# Side-chain swaps in a minibinder against a euryarchaeal acyl-CoA thioesterase

## The starting design

The starting design was a 63-residue minibinder, modelled along an exposed strand edge of an acyl-CoA thioesterase from Euryarchaeota. No binding was measured, and every structure and outcome described here is a computed prediction.

Target sequence: MFTIKVTPRFGDVDGLGHINNVVLGNWFELGRNPVFRLFEPNLNLSYDTWTLIMAHTDFDFLDELFYQYDVEIRTYVSRIGTKSFTTYHEAWQEGRLCVKGEAVAVHYDFKNKVTMPIPEHIKKQLLEHFIELPEKK

Starting binder: HMRIRIYLFPGSQTLVIVVEKGGKVKAVVIEEDDDGNITINIYEDAAKLADEVEEKFDDIFLN

The binder's first strand extended the target's sheet: Met2, Ile4, Ile6 and Leu8 formed backbone hydrogen bonds with target Phe61, Phe59, Thr57 and Ala55, respectively. Binder Arg3 made a salt bridge with target Asp58 and lay near the like charge of target Lys136. From the binder's helix, Phe57 rested against target Ala55, His56 and Val104, Phe61 against target Val106, and Leu62 against target Arg79 and Val104.

## Round 1: Arg5→Ser/Pro10→Phe

The Arg5→Ser/Pro10→Phe variant was predicted to gain a great deal of affinity and became the current lead. Binder Pro10, in a loop, had made no steady contact, whereas Phe10 lay across target Ile53, Ala55, Val106 and Tyr108, a hydrophobic patch suited to an aromatic ring. On the first strand, Ser5 only grazed target His56 and Asp58, against which Arg5 had packed, while binder Arg3 added a salt bridge to target Asp60. Either swap may have contributed.

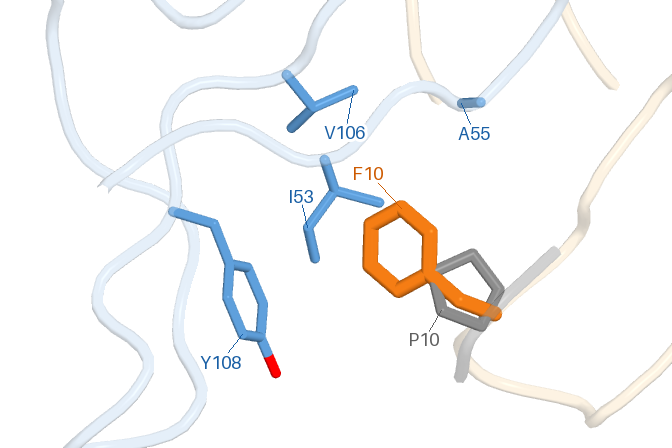
Pro10→Phe beside target Ile53, Ala55, Val106 and Tyr108, with the old side chain in gray, the new one in orange and target residues in blue. Only one of the repeated predictions is pictured each time, with dashes for its possible hydrogen bonds; the discussion ignores those that don't recur across predictions.

## Round 2: Ile6→Met/Glu54→Arg

With Ile6→Met/Glu54→Arg, the modelled binder held the target about as before, and the lead was unchanged. Met6 kept the backbone bonds to target His56 and Thr57 and the packing on Thr57. In the binder's helix, Arg54 gave up the salt bridge from Glu54 to target Lys136, which suggested that this pairing was dispensable.

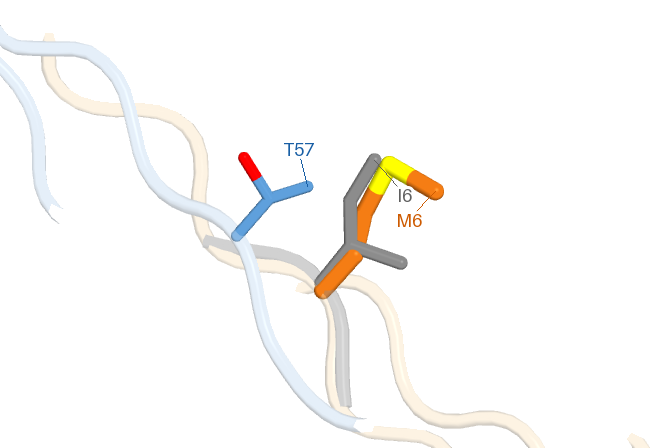
Ile6→Met next to target Thr57.

## Round 3: Leu8→Val/Ile60→Pro

For Leu8→Val/Ile60→Pro, the prediction was sharply reduced binding. Val8 still paired with and packed against target Ala55. Binder Ile60 had no steady contact, but proline lacks an amide hydrogen and may have distorted the helix. Consistent with this, binder Phe61 lost its backbone bond to target Ser84, and Phe10 left target Val106 and Tyr108. Neither swap was kept.

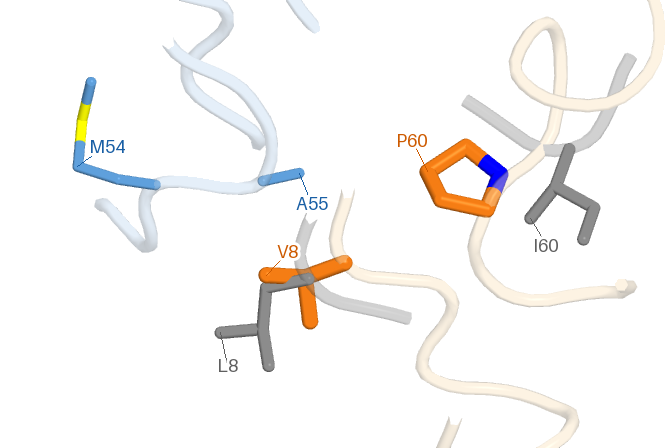
Leu8→Val/Ile60→Pro near target Met54 and Ala55.

## Round 4: Phe10→Met/Ser12→Glu

The computed effect of Phe10→Met/Ser12→Glu on binding was detrimental, and the pair was dropped. Met10 reached only target Ile53, leaving Ala55, Val106 and Tyr108 behind. Binder position 12 made no steady contact in either form, so the likelier cause was that a flexible chain covered the patch less well than a ring.

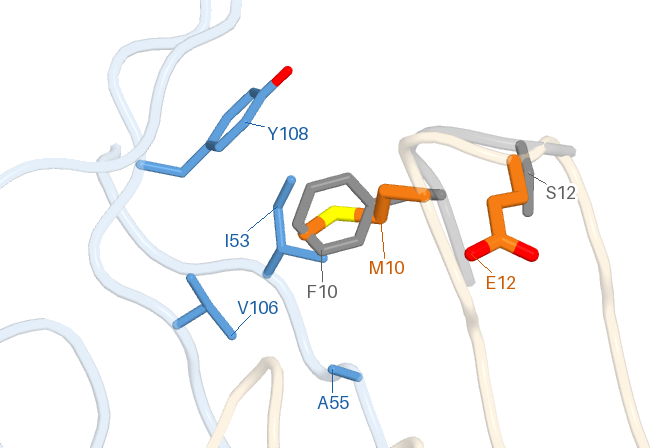
Phe10→Met/Ser12→Glu with target Ile53, Ala55, Val106 and Tyr108.

## Round 5: Asp35→Glu/Asn41→Thr

Carrying Asp35→Glu/Asn41→Thr, the binder formed a predicted interaction that roughly matched that of the current lead, which stayed in place. These binder positions, in a loop and the fourth strand, had no steady target contact before or after, and both swaps preserved charge and polarity.

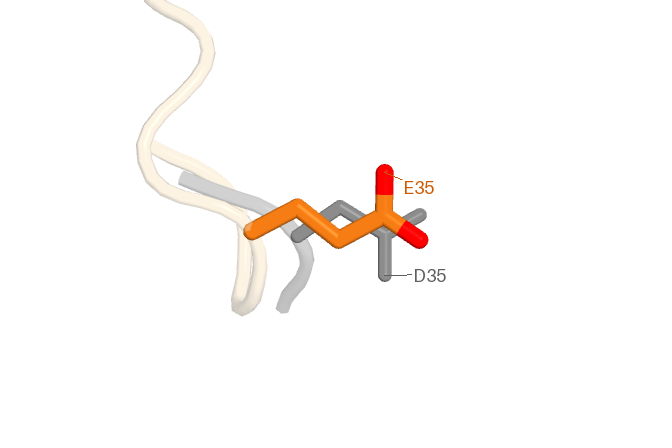
Asp35→Glu, with no target residue close enough to be drawn.

## Round 6: Phe57→Ser

After Phe57→Ser, predicted binding was far worse than that of the current lead. The binder's ring had bridged target Ala55, His56 and Val104, and the small, polar serine held none of them. New backbone bonds from binder Asn63 to target Lys83 and Ser84 did not compensate. This lone swap, which was discarded, pointed to the ring as an anchor for the helix.

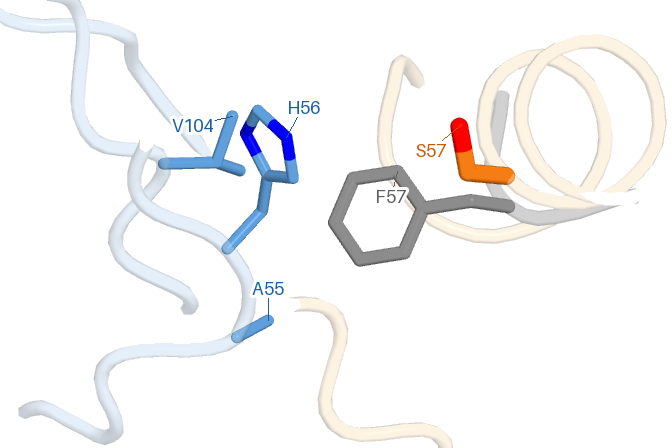
Phe57→Ser facing target Ala55, His56 and Val104.

## Round 7: Ile4→Glu/Phe10→Lys

The Ile4→Glu/Phe10→Lys variant was expected to lose much of its affinity and was set aside. Binder Glu4 kept the backbone pairing with target Phe59 but placed a carboxylate against the ring of target Phe61. Lys10 merely brushed target Ile53. Each swap brought charge to a nonpolar surface, and both could have been costly.

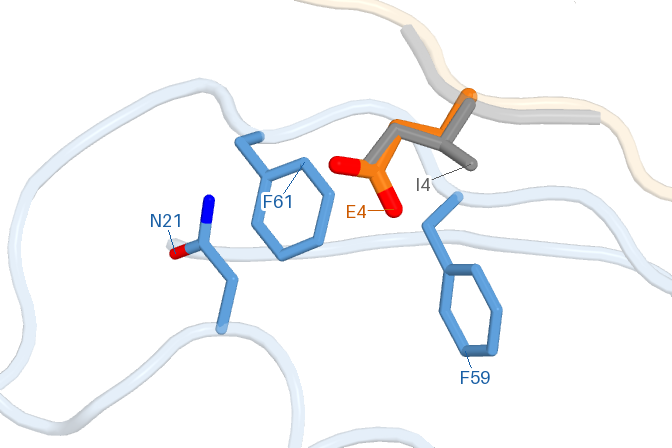
Ile4→Glu among target Asn21, Phe59 and Phe61.

## Round 8: Arg3→His/Ile6→Asn

With Arg3→His/Ile6→Asn, the binder was predicted to bind far more loosely, and the lead stood. The variant could not be placed reliably, so its contacts were unknown. Histidine, shorter and mostly neutral, would be a poor substitute in the salt bridges to target Asp58 and Asp60. Asparagine favors strands less than isoleucine and may have weakened the pairing at target Thr57.

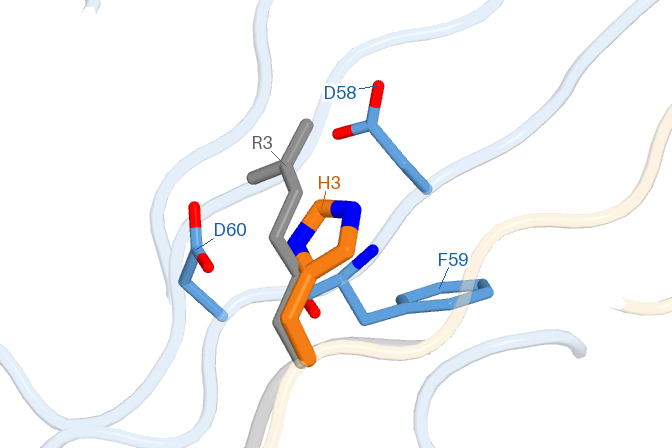
Arg3→His alongside target Asp58, Phe59 and Asp60.

## Round 9: Tyr7→Phe/Phe57→Arg

For Tyr7→Phe/Phe57→Arg, the model indicated reduced binding, and neither swap was retained. Binder Phe7 packed on target His56 as tyrosine had. Arg57 touched and hydrogen-bonded to that histidine but lost target Ala55 and Val104, suggesting that a polar bond did not repay the lost hydrophobic packing.

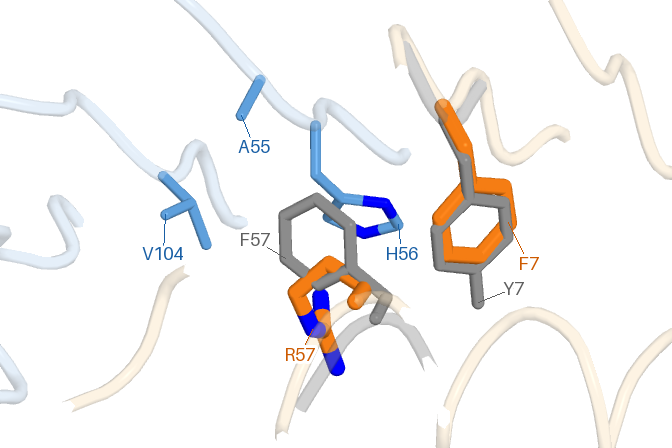
Tyr7→Phe/Phe57→Arg around target Ala55, His56 and Val104.

## Round 10: Met2→Ser/Phe61→Leu

The predicted effect of Met2→Ser/Phe61→Leu was unfavorable, leaving the lead unchanged. Binder Ser2 kept its backbone bond to target Phe61 but no longer packed on it. In the binder's helix, Leu61 moved from target Val106 to Val104 and lost the bond to Ser84, while binder Phe10 lost target Tyr108. Smaller side chains probably fitted less well at one or both sites.

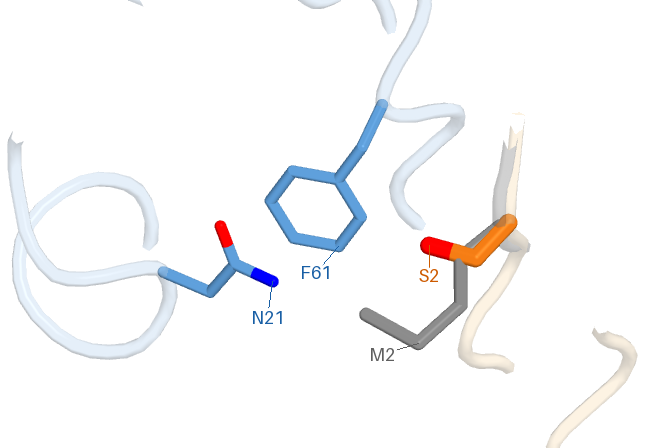
Met2→Ser near target Asn21 and Phe61.

## Round 11: Ser5→Arg/Phe10→Leu

Carrying Ser5→Arg/Phe10→Leu, the binder formed a weaker modelled interaction than the current lead, and the pair was dropped. Leu10 reached target Ile53 and Tyr108 but not Ala55 or Val106. The restored Arg5 packed on target His56 and Asp58 again, while binder Arg3 lost its salt bridge to Asp60. This reversed the shift seen in round 1, so the neighboring arginines may have competed.

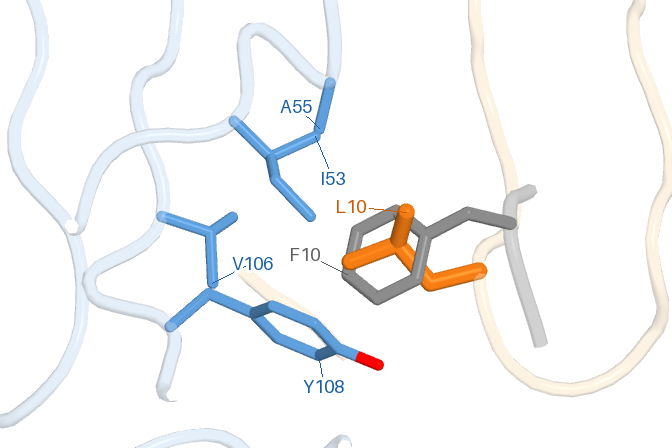
Phe10→Leu against target Ile53, Ala55, Val106 and Tyr108.

## Round 12: Ile4→Pro/Phe10→Tyr

After Ile4→Pro/Phe10→Tyr, computed binding fell far below that of the current lead, and the variant was discarded. No dependable pose emerged. Proline cannot donate a backbone hydrogen bond and probably disrupted the pairing of binder position 4 with target Phe59. Tyrosine at position 10 therefore could not be judged separately.

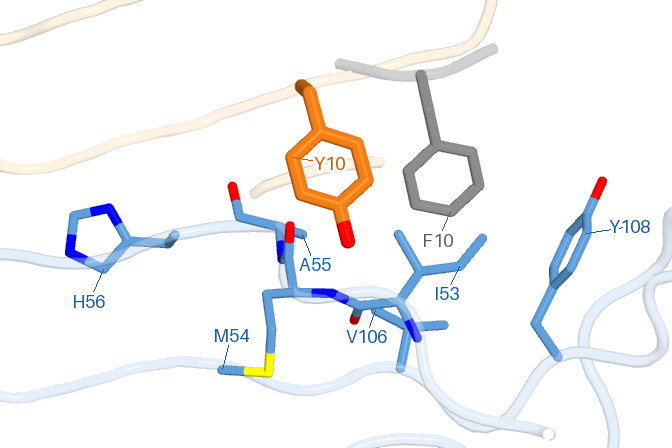
Phe10→Tyr, with the variant laid onto the earlier design's pose, near target Ile53, Ala55, Val106 and Tyr108.

## Round 13: Arg3→Tyr/Phe57→Leu

The Arg3→Tyr/Phe57→Leu variant was predicted to lose affinity and was not kept. Binder Tyr3 lay along target Asp58, Phe59 and Asp60 and hydrogen-bonded to Asp58, but it could form no salt bridges. Leu57 kept target Ala55 and His56 yet missed Val104, and binder Phe10 lost target Val106. Lost charge pairing and thinner packing were both plausible causes.

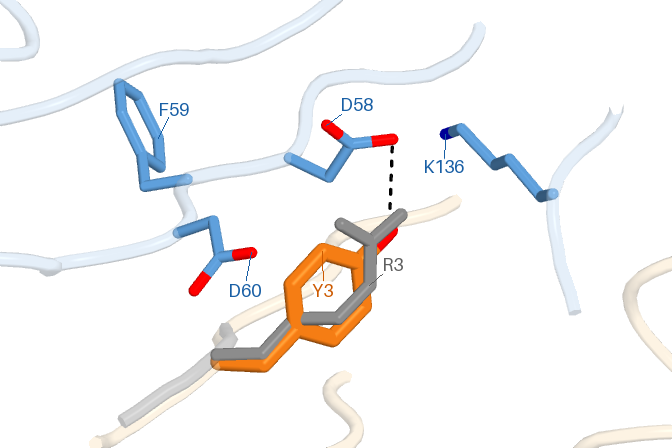
Arg3→Tyr with target Asp58, Phe59, Asp60 and Lys136.

## Round 14: Thr14→Ile

With Thr14→Ile, the binder was predicted to hold the target more tightly, and this variant became the current lead. Position 14, on the binder's second strand, had no steady target contact in either form, although binder Asn63 gained a backbone bond to target Lys83. Isoleucine may have firmed up the binder's own fold, but the contacts did not establish a cause.

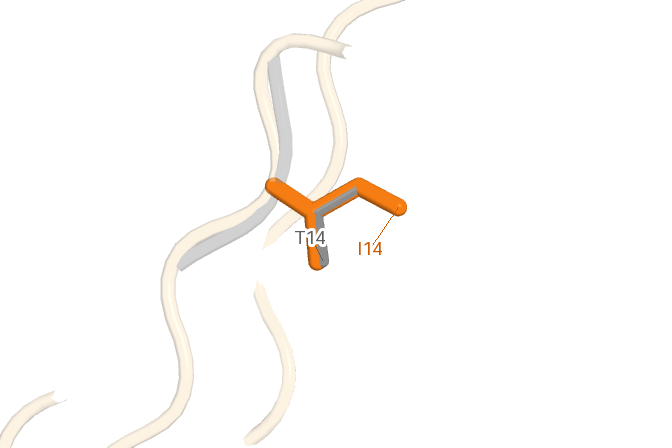
Thr14→Ile, with no target residue within drawing range.

## Round 15: Gly11→Glu/Glu32→Gln

For Gly11→Glu/Glu32→Gln, the prediction was enhanced binding, and both swaps were carried forward in a new lead. Neither binder position touched the target steadily before or after, so the contacts left the gain unexplained. Replacing glycine might have stiffened the loop bearing Phe10, though a contribution from Gln32 on the third strand could not be excluded.

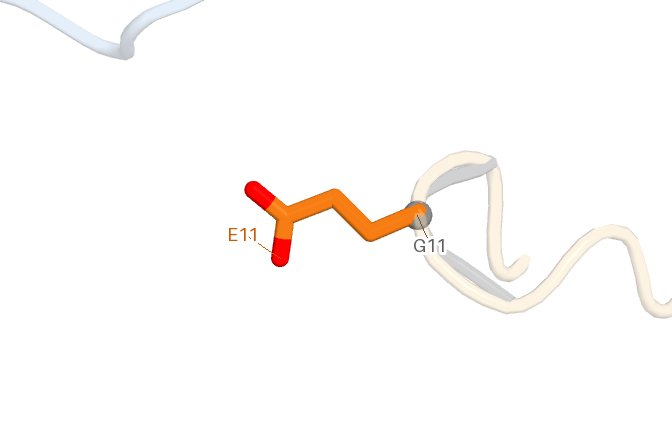
Gly11→Glu, with no target residue near enough to appear.

## Round 16: Leu8→His/Phe57→Tyr

The modelled effect of Leu8→His/Phe57→Tyr was strongly detrimental, and the lead stood. Binder His8 kept its hold on target Ala55 and added a hydrogen bond to the backbone of Met54, while Tyr57 retained the contacts of phenylalanine. The contacts thus did not account for the loss. Burying polar groups near target Ala55 and Val104 was one possible cost.

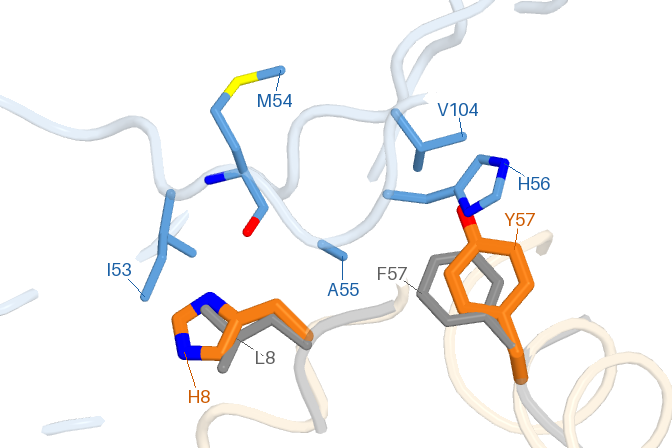
Leu8→His/Phe57→Tyr beside target Ile53, Met54, Ala55, His56 and Val104.

## Round 17: Leu8→Phe/Phe10→Pro

Carrying Leu8→Phe/Phe10→Pro, the binder formed a much weaker predicted interaction than the current lead, and the pair was dropped. Binder Phe8 kept target Ala55 and added Ile53, but Pro10 touched only Ile53, giving up Val106 and Tyr108. A ring on the strand apparently could not stand in for the one on the loop.

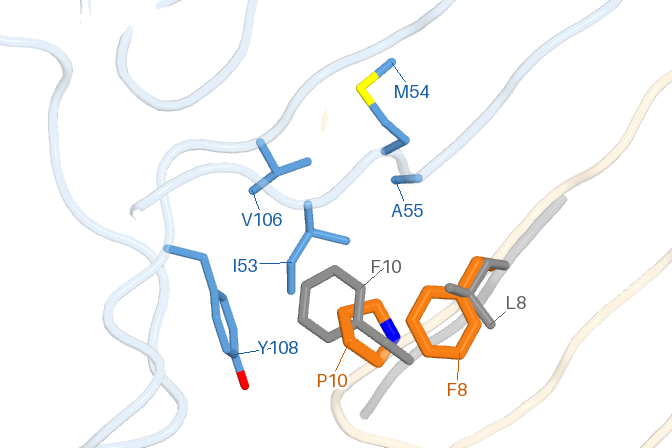
Leu8→Phe/Phe10→Pro with target Ile53, Met54, Ala55, Val106 and Tyr108.

## Round 18: Phe10→Arg

After Phe10→Arg, predicted binding was worse than that of the current lead, so phenylalanine stayed. Binder Arg10 packed on target Ile53 but lost Val106 and Tyr108. Because this swap came alone, it tied the loss to position 10 and supported the inference that the patch preferred a broad nonpolar side chain.

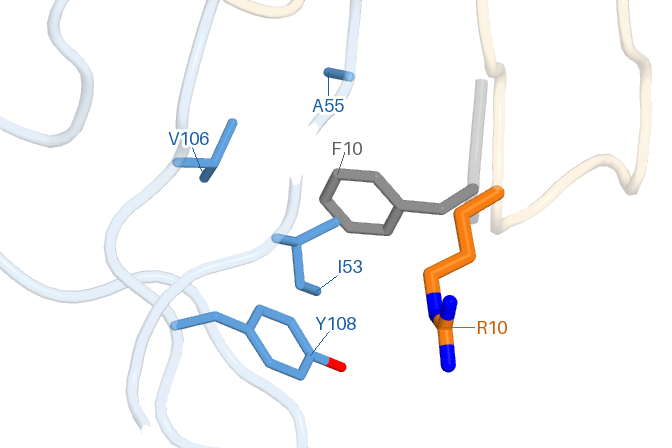
Phe10→Arg near target Ile53, Ala55, Val106 and Tyr108.

## Round 19: Arg3→Leu/Phe61→Ala

The Arg3→Leu/Phe61→Ala variant was expected to lose affinity and was not adopted. Binder Leu3 touched target Asp60 but gave up the salt bridges to it and Asp58. Binder Ala61 kept the backbone bond to target Ser84 without reaching Val106. A new hydrogen bond from binder His1 to target Asp60 evidently did not offset these changes.

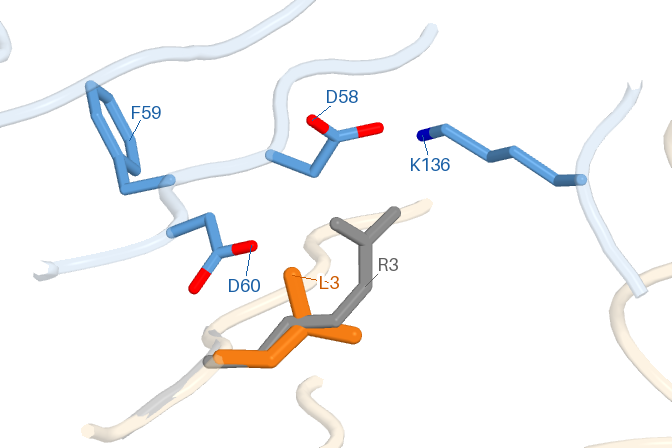
Arg3→Leu next to target Asp58, Phe59, Asp60 and Lys136.

## The final design

The best design was the lead from round 15, which carried Arg5→Ser/Pro10→Phe/Gly11→Glu/Thr14→Ile/Glu32→Gln. It was predicted to bind far better than the starting design, with a confidently modelled interface.

Final binder: HMRISIYLFFESQILVIVVEKGGKVKAVVIEQDDDGNITINIYEDAAKLADEVEEKFDDIFLN

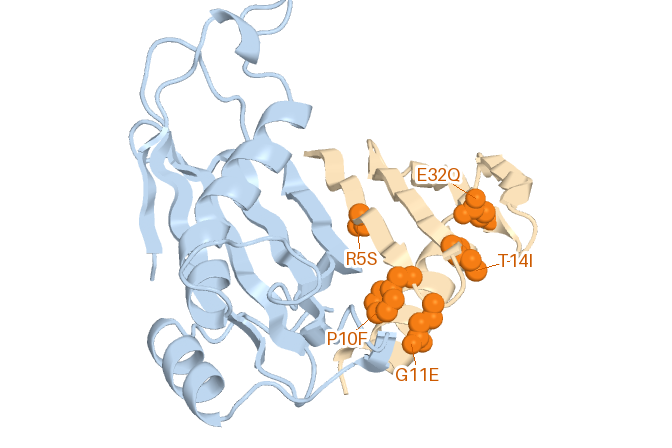
The whole final complex, with the target in pale blue, the binder in pale orange and side chains that differ from the start as orange spheres.

## What the target wants from a binder

The predictions favored an unbroken strand paired with the target edge from Ala55 to Phe61, with nonpolar side chains at binder positions 2, 4, 6 and 8. Methionine appeared acceptable at position 6. They also favored arginine at binder position 3, facing target Asp58 and Asp60, possibly helped by a small neighbor at position 5.

Beside the strand, the preferred designs covered the target's hydrophobic face with phenylalanines: binder Phe10 on target Ile53, Val106 and Tyr108, binder Phe57 on target Ala55, His56 and Val104, and binder Phe61 on target Val106. Single swaps supported the first two, whereas the third was only changed alongside another swap. Binder Tyr7 on target His56 and binder Leu62 on target Arg79 and Val104 completed the interface. Away from it, Ile14 and the Glu11/Gln32 pair improved predicted binding for uncertain reasons.

The predictions disfavored variants that put proline in the pairing strand or the helix, removed the charge at binder position 3, or placed smaller, polar or charged side chains on the hydrophobic surfaces. Added hydrogen bonds did not rescue variants that had lost this packing.